# Shaping an antibody against an iron-sulfur cluster assembly protein

The target is an iron-sulfur cluster assembly protein from Cytophagia. Its binding site spans strands, loops and helices, mixing hydrophobic side chains with charged ones and exposed backbone.

Target sequence: MENPIQITDKAKLEIVTTLEANKIPDTYGLRVGLRGGGCSGTFLLGFDTASDADQVYKIDGIKVIIDKRHLMYVLGVLVDYEEGMNGSGYTVSSLEKK

Starting antibody Fv: VH: EVQLLESGGGLVRPGGSLRLSCAASEFTIGFNTMVWVRQAPGKGLEWVSAIAVAGNEAYYADSVKSRFTISRDNSKNTLYLQMNSLRAEDTAVYYCARLSLKRGLAFDLWGRGTLVTVSS VL: QSVLTQPPSVSAAPGQKVAVSCSGSSSNIGADAVSWYQQLPGTAPKLLIYDNNKRPSGIPDRFSGSKSGTSATLGITGLQTGDEADYYCGTEDSSTDETVFGGGTRLTVL

Antibody residues are marked HC (heavy chain) or LC (light chain), and unmarked residues belong to the target. Numbering runs sequentially along each chain. Every structure and outcome here is computed, and nothing has been measured.

At the outset, HC Phe31 rests against Thr18, Leu19, Ile24 and Phe47, while HC Phe31 and HC Gly55 form backbone hydrogen bonds with Phe47 and Tyr90, respectively. Each trial mutates the best design so far, called the reference, and is compared with it.

## 1. LC A31S

LC Ala31, in CDR-L1, has no lasting contact with the target. What does adding a hydroxyl do?

The mutation is predicted to be harmless but brings no gain, so the reference stays. Serine finds no partner either, which may explain the tie, although HC Val53 loses touch with Tyr90.

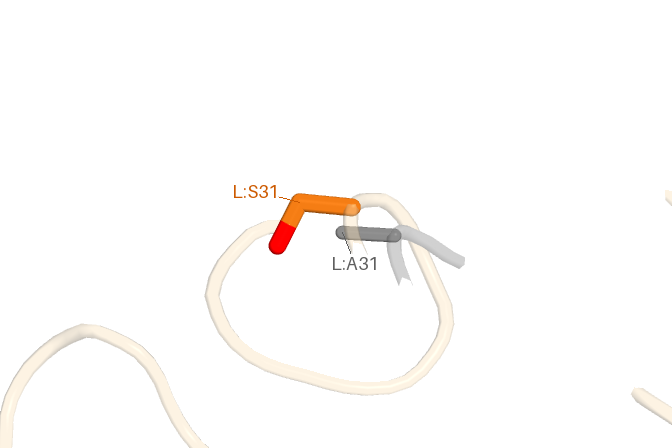
LC A31S, with no target residue near enough to draw; close-ups show old side chains in gray, new ones in orange and target residues in blue. These views use one predicted model apiece and draw its polar contacts as dashes; the text goes by what most predictions agree on, which may be fewer bonds.

## 2. HC K102S

In CDR-H3, HC Lys102 lies against Asp48 and hydrogen-bonds to Thr49, including its backbone. How does serine fare in its place?

It underperforms in silico and is dropped. The antibody can no longer be placed reliably on the target; plausibly, serine is too short to reach Thr49.

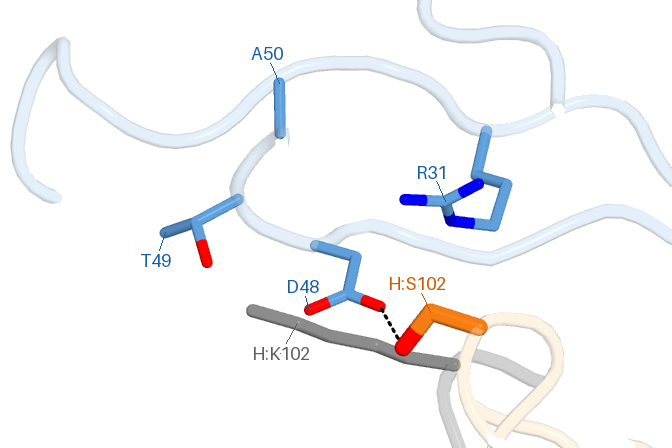
HC K102S beside target Arg31, Asp48, Thr49 and Ala50.

## 3. HC T28L + LC A31S

HC Thr28, in CDR-H1, grazes Thr18 and Asn22, while LC Ala31 has no steady partner. What happens when they become leucine and serine?

The pair is predicted to be harmful, and the starting design remains the reference. The modelled complex is too uncertain to show why. Since LC A31S alone is harmless, suspicion falls on the leucine or the combination in this background.

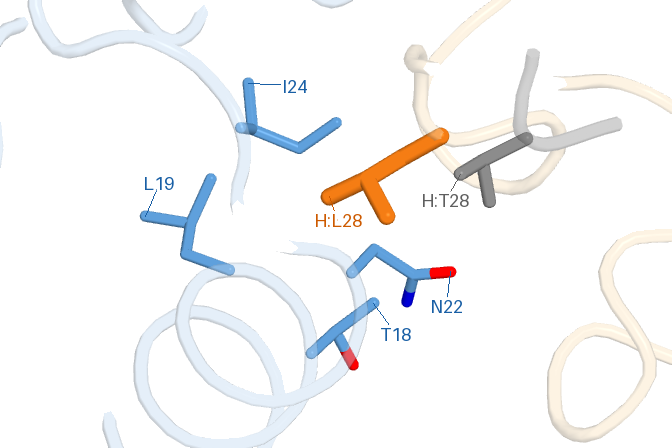
HC T28L near target Thr18, Leu19, Asn22 and Ile24.

## 4. LC A31S + D32N

Neither LC Ala31 nor its neighbor LC Asp32 steadily touches the target. Does changing them to serine and asparagine matter?

This variant outperforms the reference in silico and replaces it. LC Ser31 stays free, LC Asn32 brushes the loop at Gly36 and Gly37, and LC Asp51 gains a salt bridge to Arg69. Given trial 1, the asparagine is the likelier contributor, perhaps because a neutral amide suits a glycine loop better than a charge does.

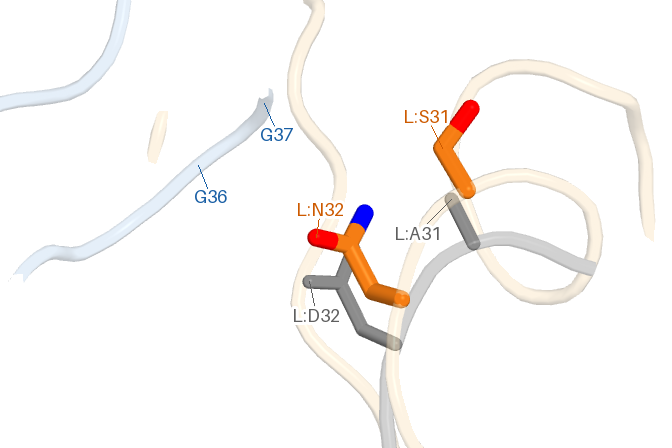
LC A31S + D32N with target Gly36 and Gly37.

## 5. HC K102S

In the new reference, HC Lys102 leans on Arg31 and still hydrogen-bonds to Thr49. What does serine do in this setting?

It is predicted to be very harmful, so lysine stays. No trustworthy arrangement of the complex emerges, leaving loss of the Thr49 bonds as a reasonable guess at the cause.

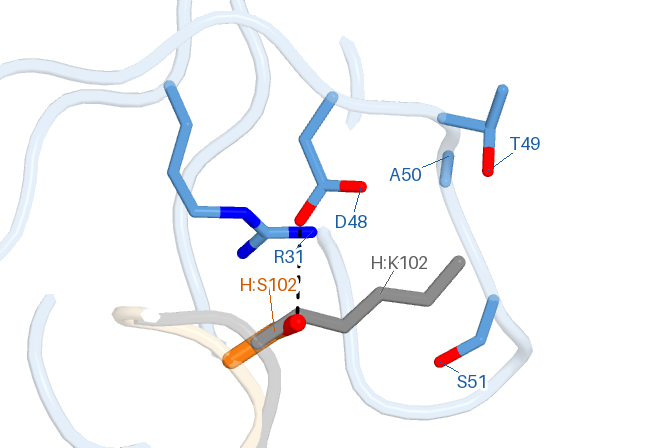
HC K102S with target Arg31 and the stretch from Asp48 to Ser51.

## 6. HC A54T + K102N

HC Ala54, in CDR-H2, touches Leu45 and Val92, while HC Lys102 meets Arg31 and Thr49. What if they become threonine and asparagine, both capable of hydrogen bonding?

The variant underperforms badly in silico and is discarded. Its position on the target is uncertain. Losing lysine's reach would fit the serine results, but the effects of these two mutations cannot be separated.

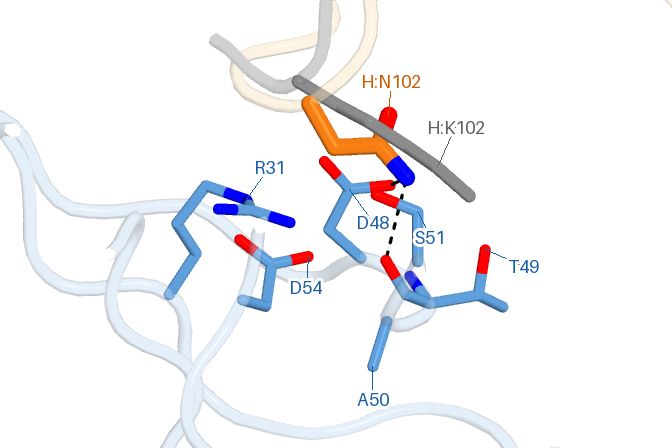
HC K102N among target residues including Arg31, Asp48 and Thr49.

## 7. HC A52E

HC Ala52, also in CDR-H2, makes no persistent target contact. What comes of putting a longer, negatively charged side chain there?

Glutamate is predicted to be helpful and joins the reference. It forms a salt bridge with Arg35, and LC Asp97 now settles against that same arginine. The likely benefit is that glutamate spans a gap alanine cannot, bringing a complementary charge with it.

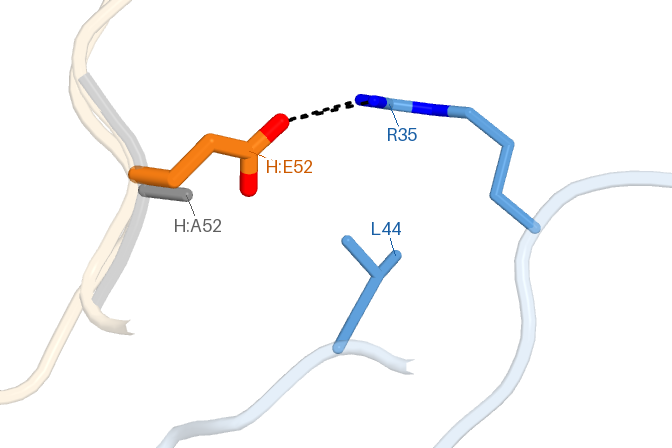
HC A52E with target Arg35 and Leu44.

## 8. HC T28L

HC Thr28 now just skims Asn22 and Ile24. How does leucine do here, as the only mutation?

It outperforms threonine in silico and is carried forward. HC Leu28 makes fuller contact with Asn22 and Ile24, probably covering more nonpolar surface. Trial 3 has this same leucine, so its value seems to depend on the background, which now includes LC Asn32 and HC Glu52.

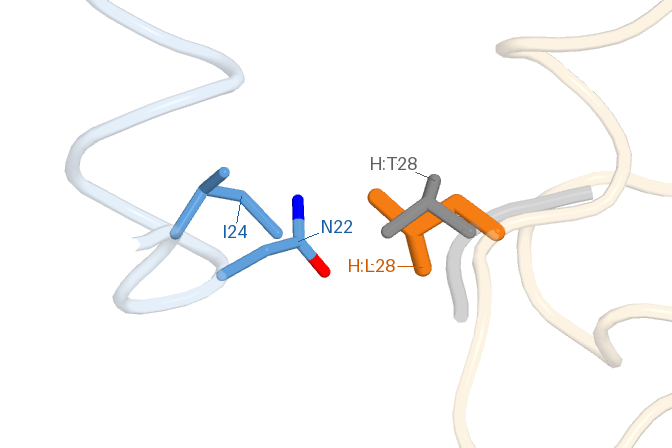
HC T28L next to target Asn22 and Ile24.

## 9. HC L101Y

HC Leu101, in CDR-H3, sits against the strand residues Arg31, Leu44 and Leu45. How does that surface respond to tyrosine?

The prediction is that tyrosine is severely harmful, and the reference keeps leucine. With no dependable model of the complex, the reason is tentative: a long, rigid ring with a polar tip may not fit where leucine does.

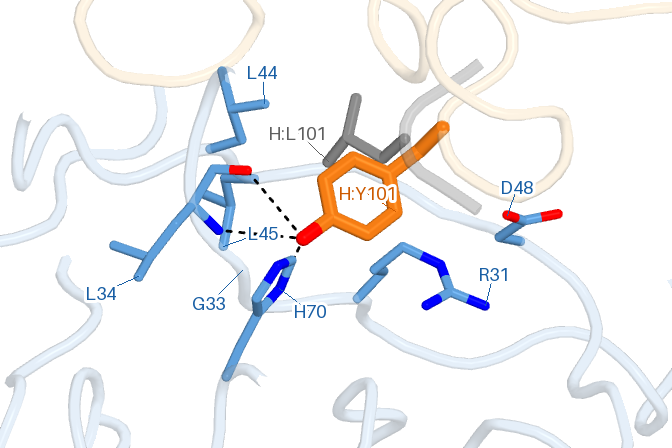
HC L101Y among target residues including Arg31, Leu44 and Leu45.

## 10. HC K102S

HC Lys102 retains its hydrogen bonds to Thr49. With HC Glu52 and HC Leu28 in place, what is the effect of serine?

It underperforms by a wide margin in silico and is not kept. This time the contacts can be read: HC Ser102 hydrogen-bonds to Asp48 instead of Thr49, and HC Phe31 slips off Ile24. Apparently the new bond cannot replace what lysine provides.

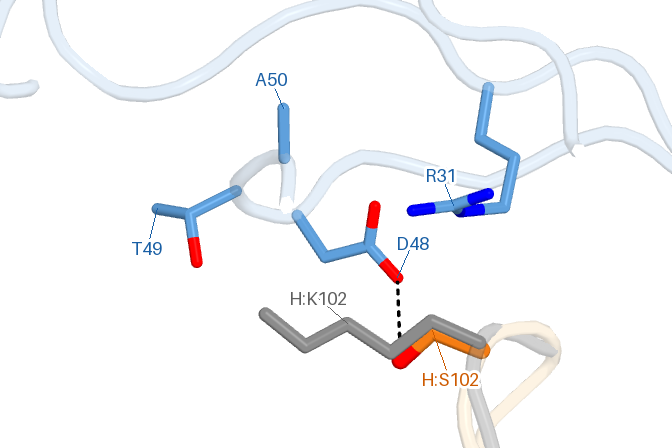
HC K102S alongside target Arg31, Asp48, Thr49 and Ala50.

## 11. HC A54I

HC Ala54 currently touches Leu45. What does the larger, branched isoleucine make of this spot?

The mutation is predicted to be harmless, about level with the reference, which stays unchanged. Isoleucine spreads over Phe43, Leu44, Leu45 and Val92, and HC Asn56 gains a hydrogen bond to the Ser88 backbone. However, HC Phe31 loses Ile24, so gains and losses may cancel.

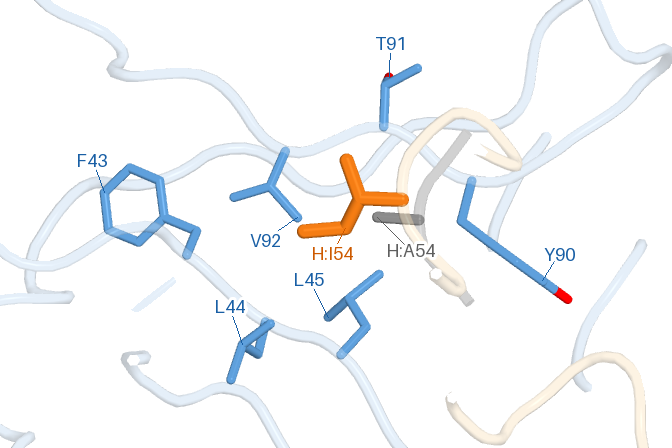
HC A54I with target Phe43 to Leu45 and Tyr90 to Val92.

## 12. HC A54I + K102S

With HC Ala54 on Leu45 and HC Lys102 bonded to Thr49, what follows from introducing isoleucine and serine together?

In silico, the pair underperforms, and neither mutation is adopted. Isoleucine's broad contacts recur, as do the bond from HC Asn56 to Ser88 and the separation of HC Phe31 from Ile24. Serine only brushes Arg31 and Asp48. Because isoleucine alone is harmless, the missing Thr49 bonds are the probable cost.

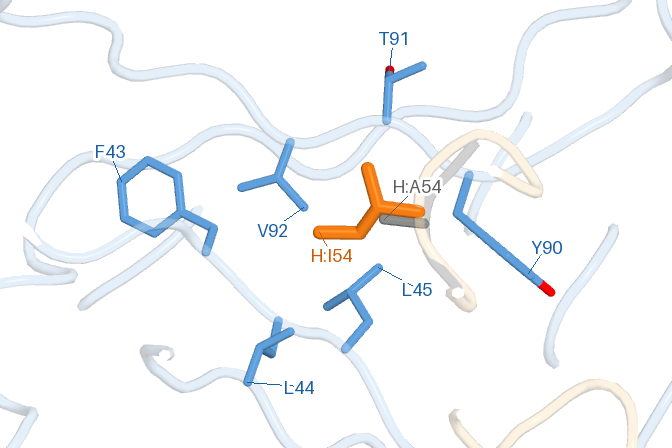
HC A54I in the double mutant, near target residues including Phe43, Leu44, Leu45 and Val92.

## 13. HC L105I

HC Leu105, in CDR-H3, lies against Arg35. Does swapping it for its isomer, isoleucine, make a difference?

The swap is predicted to be highly harmful and is rejected. The variant has no reliable placement, so contacts cannot explain the drop. Branching closer to the backbone might disturb the loop or its fit against Arg35.

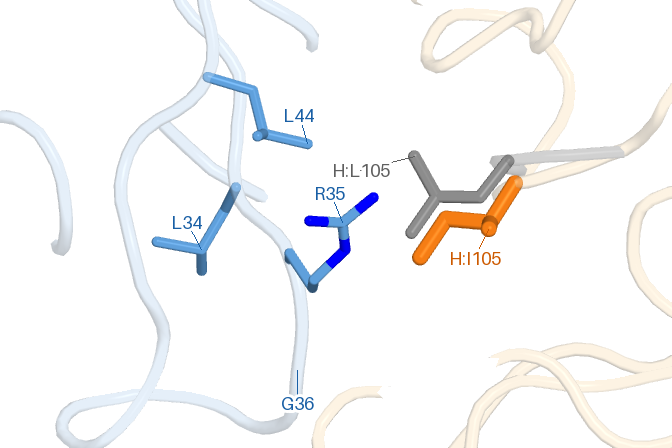
HC L105I laid onto the reference's pose, with target Leu34, Arg35, Gly36 and Leu44.

## 14. HC F107L

Farther along CDR-H3, HC Phe107 has no stable contact with the target. What happens when its ring gives way to leucine?

The mutation is predicted to be helpful, giving a new reference. Leucine does not engage the target either, but HC Leu105 now reaches Leu44, LC Asn32 hydrogen-bonds to the Gly36 backbone, and LC Asp97 forms a salt bridge with Arg35. The effect looks indirect, perhaps a resettling of the loops around a smaller side chain.

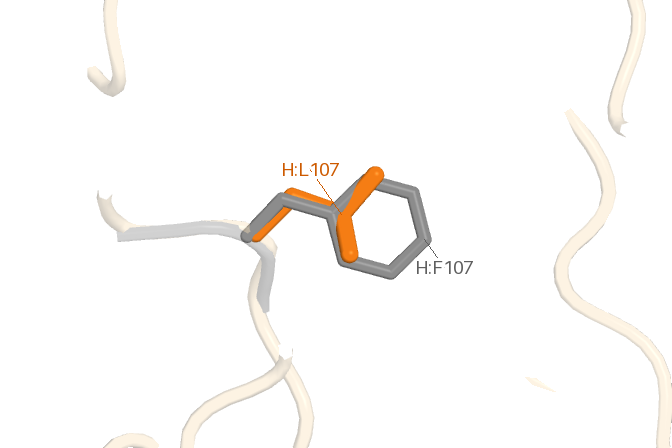
HC F107L, with no target residue close enough to show.

## 15. HC E52L + LC N32Y

HC Glu52 pairs with Arg35, and LC Asn32 bonds to the Gly36 backbone. How do the more hydrophobic leucine and tyrosine compare?

Together they underperform in silico, so the reference stands. HC Leu52 meets Leu44 and LC Tyr32 lies on Arg35 and Gly36, but the original polar interactions vanish. HC Leu105 also loses Leu44, and LC Asp97 fits less closely against Arg35. The added packing seems a poor trade, though neither mutation can be blamed alone.

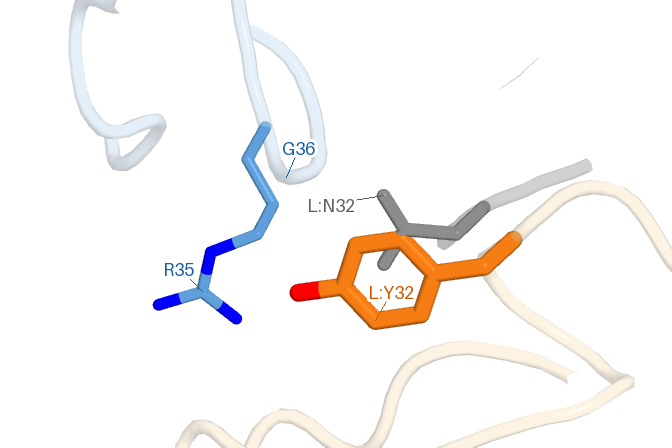
LC N32Y beside target Arg35 and Gly36.

## 16. LC D51Y + D97T

LC Asp51, in CDR-L2, forms a salt bridge with Arg69. LC Asp97, in CDR-L3, forms another with Arg35 and hydrogen-bonds to Thr42. What do tyrosine and threonine do in their places?

The combination is predicted to be harmful and is set aside. LC Tyr51 rests on Arg69 and hydrogen-bonds to it, LC Thr97 touches Arg35, and HC Asn56 bonds to the Ser88 backbone. Yet the salt bridges and the Thr42 bond disappear, as do the bond from LC Asn32 to Gly36 and the close contacts of HC Leu105 with Leu44 and LC Glu92 with Arg35. Lost charge pairing is a likely cause, with each mutation's share unknown.

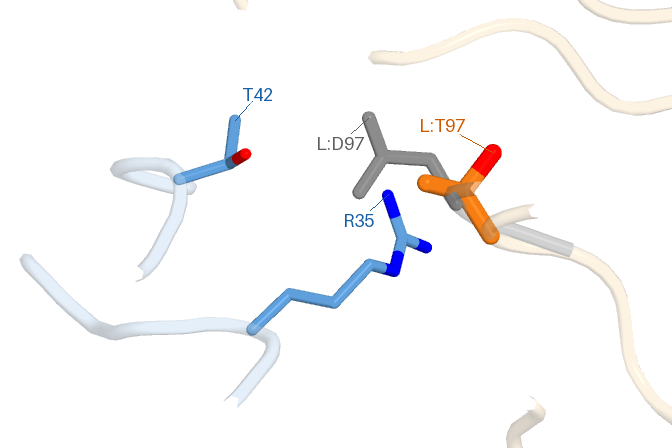
LC D97T with target Arg35 and Thr42.

## What this target wants from a binder

The best design carries HC T28L + A52E + F107L and LC A31S + D32N. It far outperforms the starting antibody in silico, and its interface is modelled with confidence.

Final sequences: VH: EVQLLESGGGLVRPGGSLRLSCAASEFLIGFNTMVWVRQAPGKGLEWVSAIEVAGNEAYYADSVKSRFTISRDNSKNTLYLQMNSLRAEDTAVYYCARLSLKRGLALDLWGRGTLVTVSS VL: QSVLTQPPSVSAAPGQKVAVSCSGSSSNIGSNAVSWYQQLPGTAPKLLIYDNNKRPSGIPDRFSGSKSGTSATLGITGLQTGDEADYYCGTEDSSTDETVFGGGTRLTVL

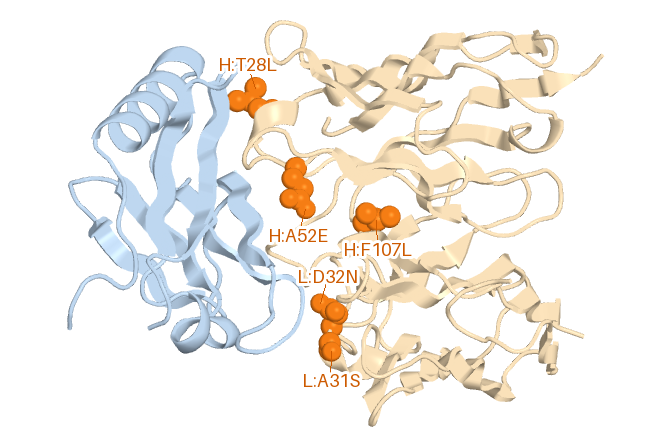
The final complex, with the target pale blue, the antibody pale orange and the mutated side chains as orange spheres.

The predictions favor acidic partners for Arg35 and Arg69. HC Glu52, LC Glu92 and LC Asp97 gather around the former, while LC Asp51 meets the latter. At the target's loops, they favor the long HC Lys102 reaching Thr49 and the neutral LC Asn32 bonding to Gly36.

Nonpolar contacts carry much of the remaining interface. HC Phe31 and HC Leu28 cover the patch around Ile24, and HC Val53, HC Ala54, HC Leu101 and HC Leu105 share the surface of Leu44 and Leu45. Backbone bonds from HC Phe31 and HC Gly55 are present in both the starting and final designs. Away from direct contact, leucine is preferred to phenylalanine at HC position 107.

The predictions argue against shortening HC Lys102, replacing HC Leu101 with tyrosine or HC Leu105 with isoleucine, and combining mutations that give up salt bridges. Extra bulk at HC position 54 is tolerated without benefit, which suggests that matching charge, reach and shape matters more here than simply touching more of the target.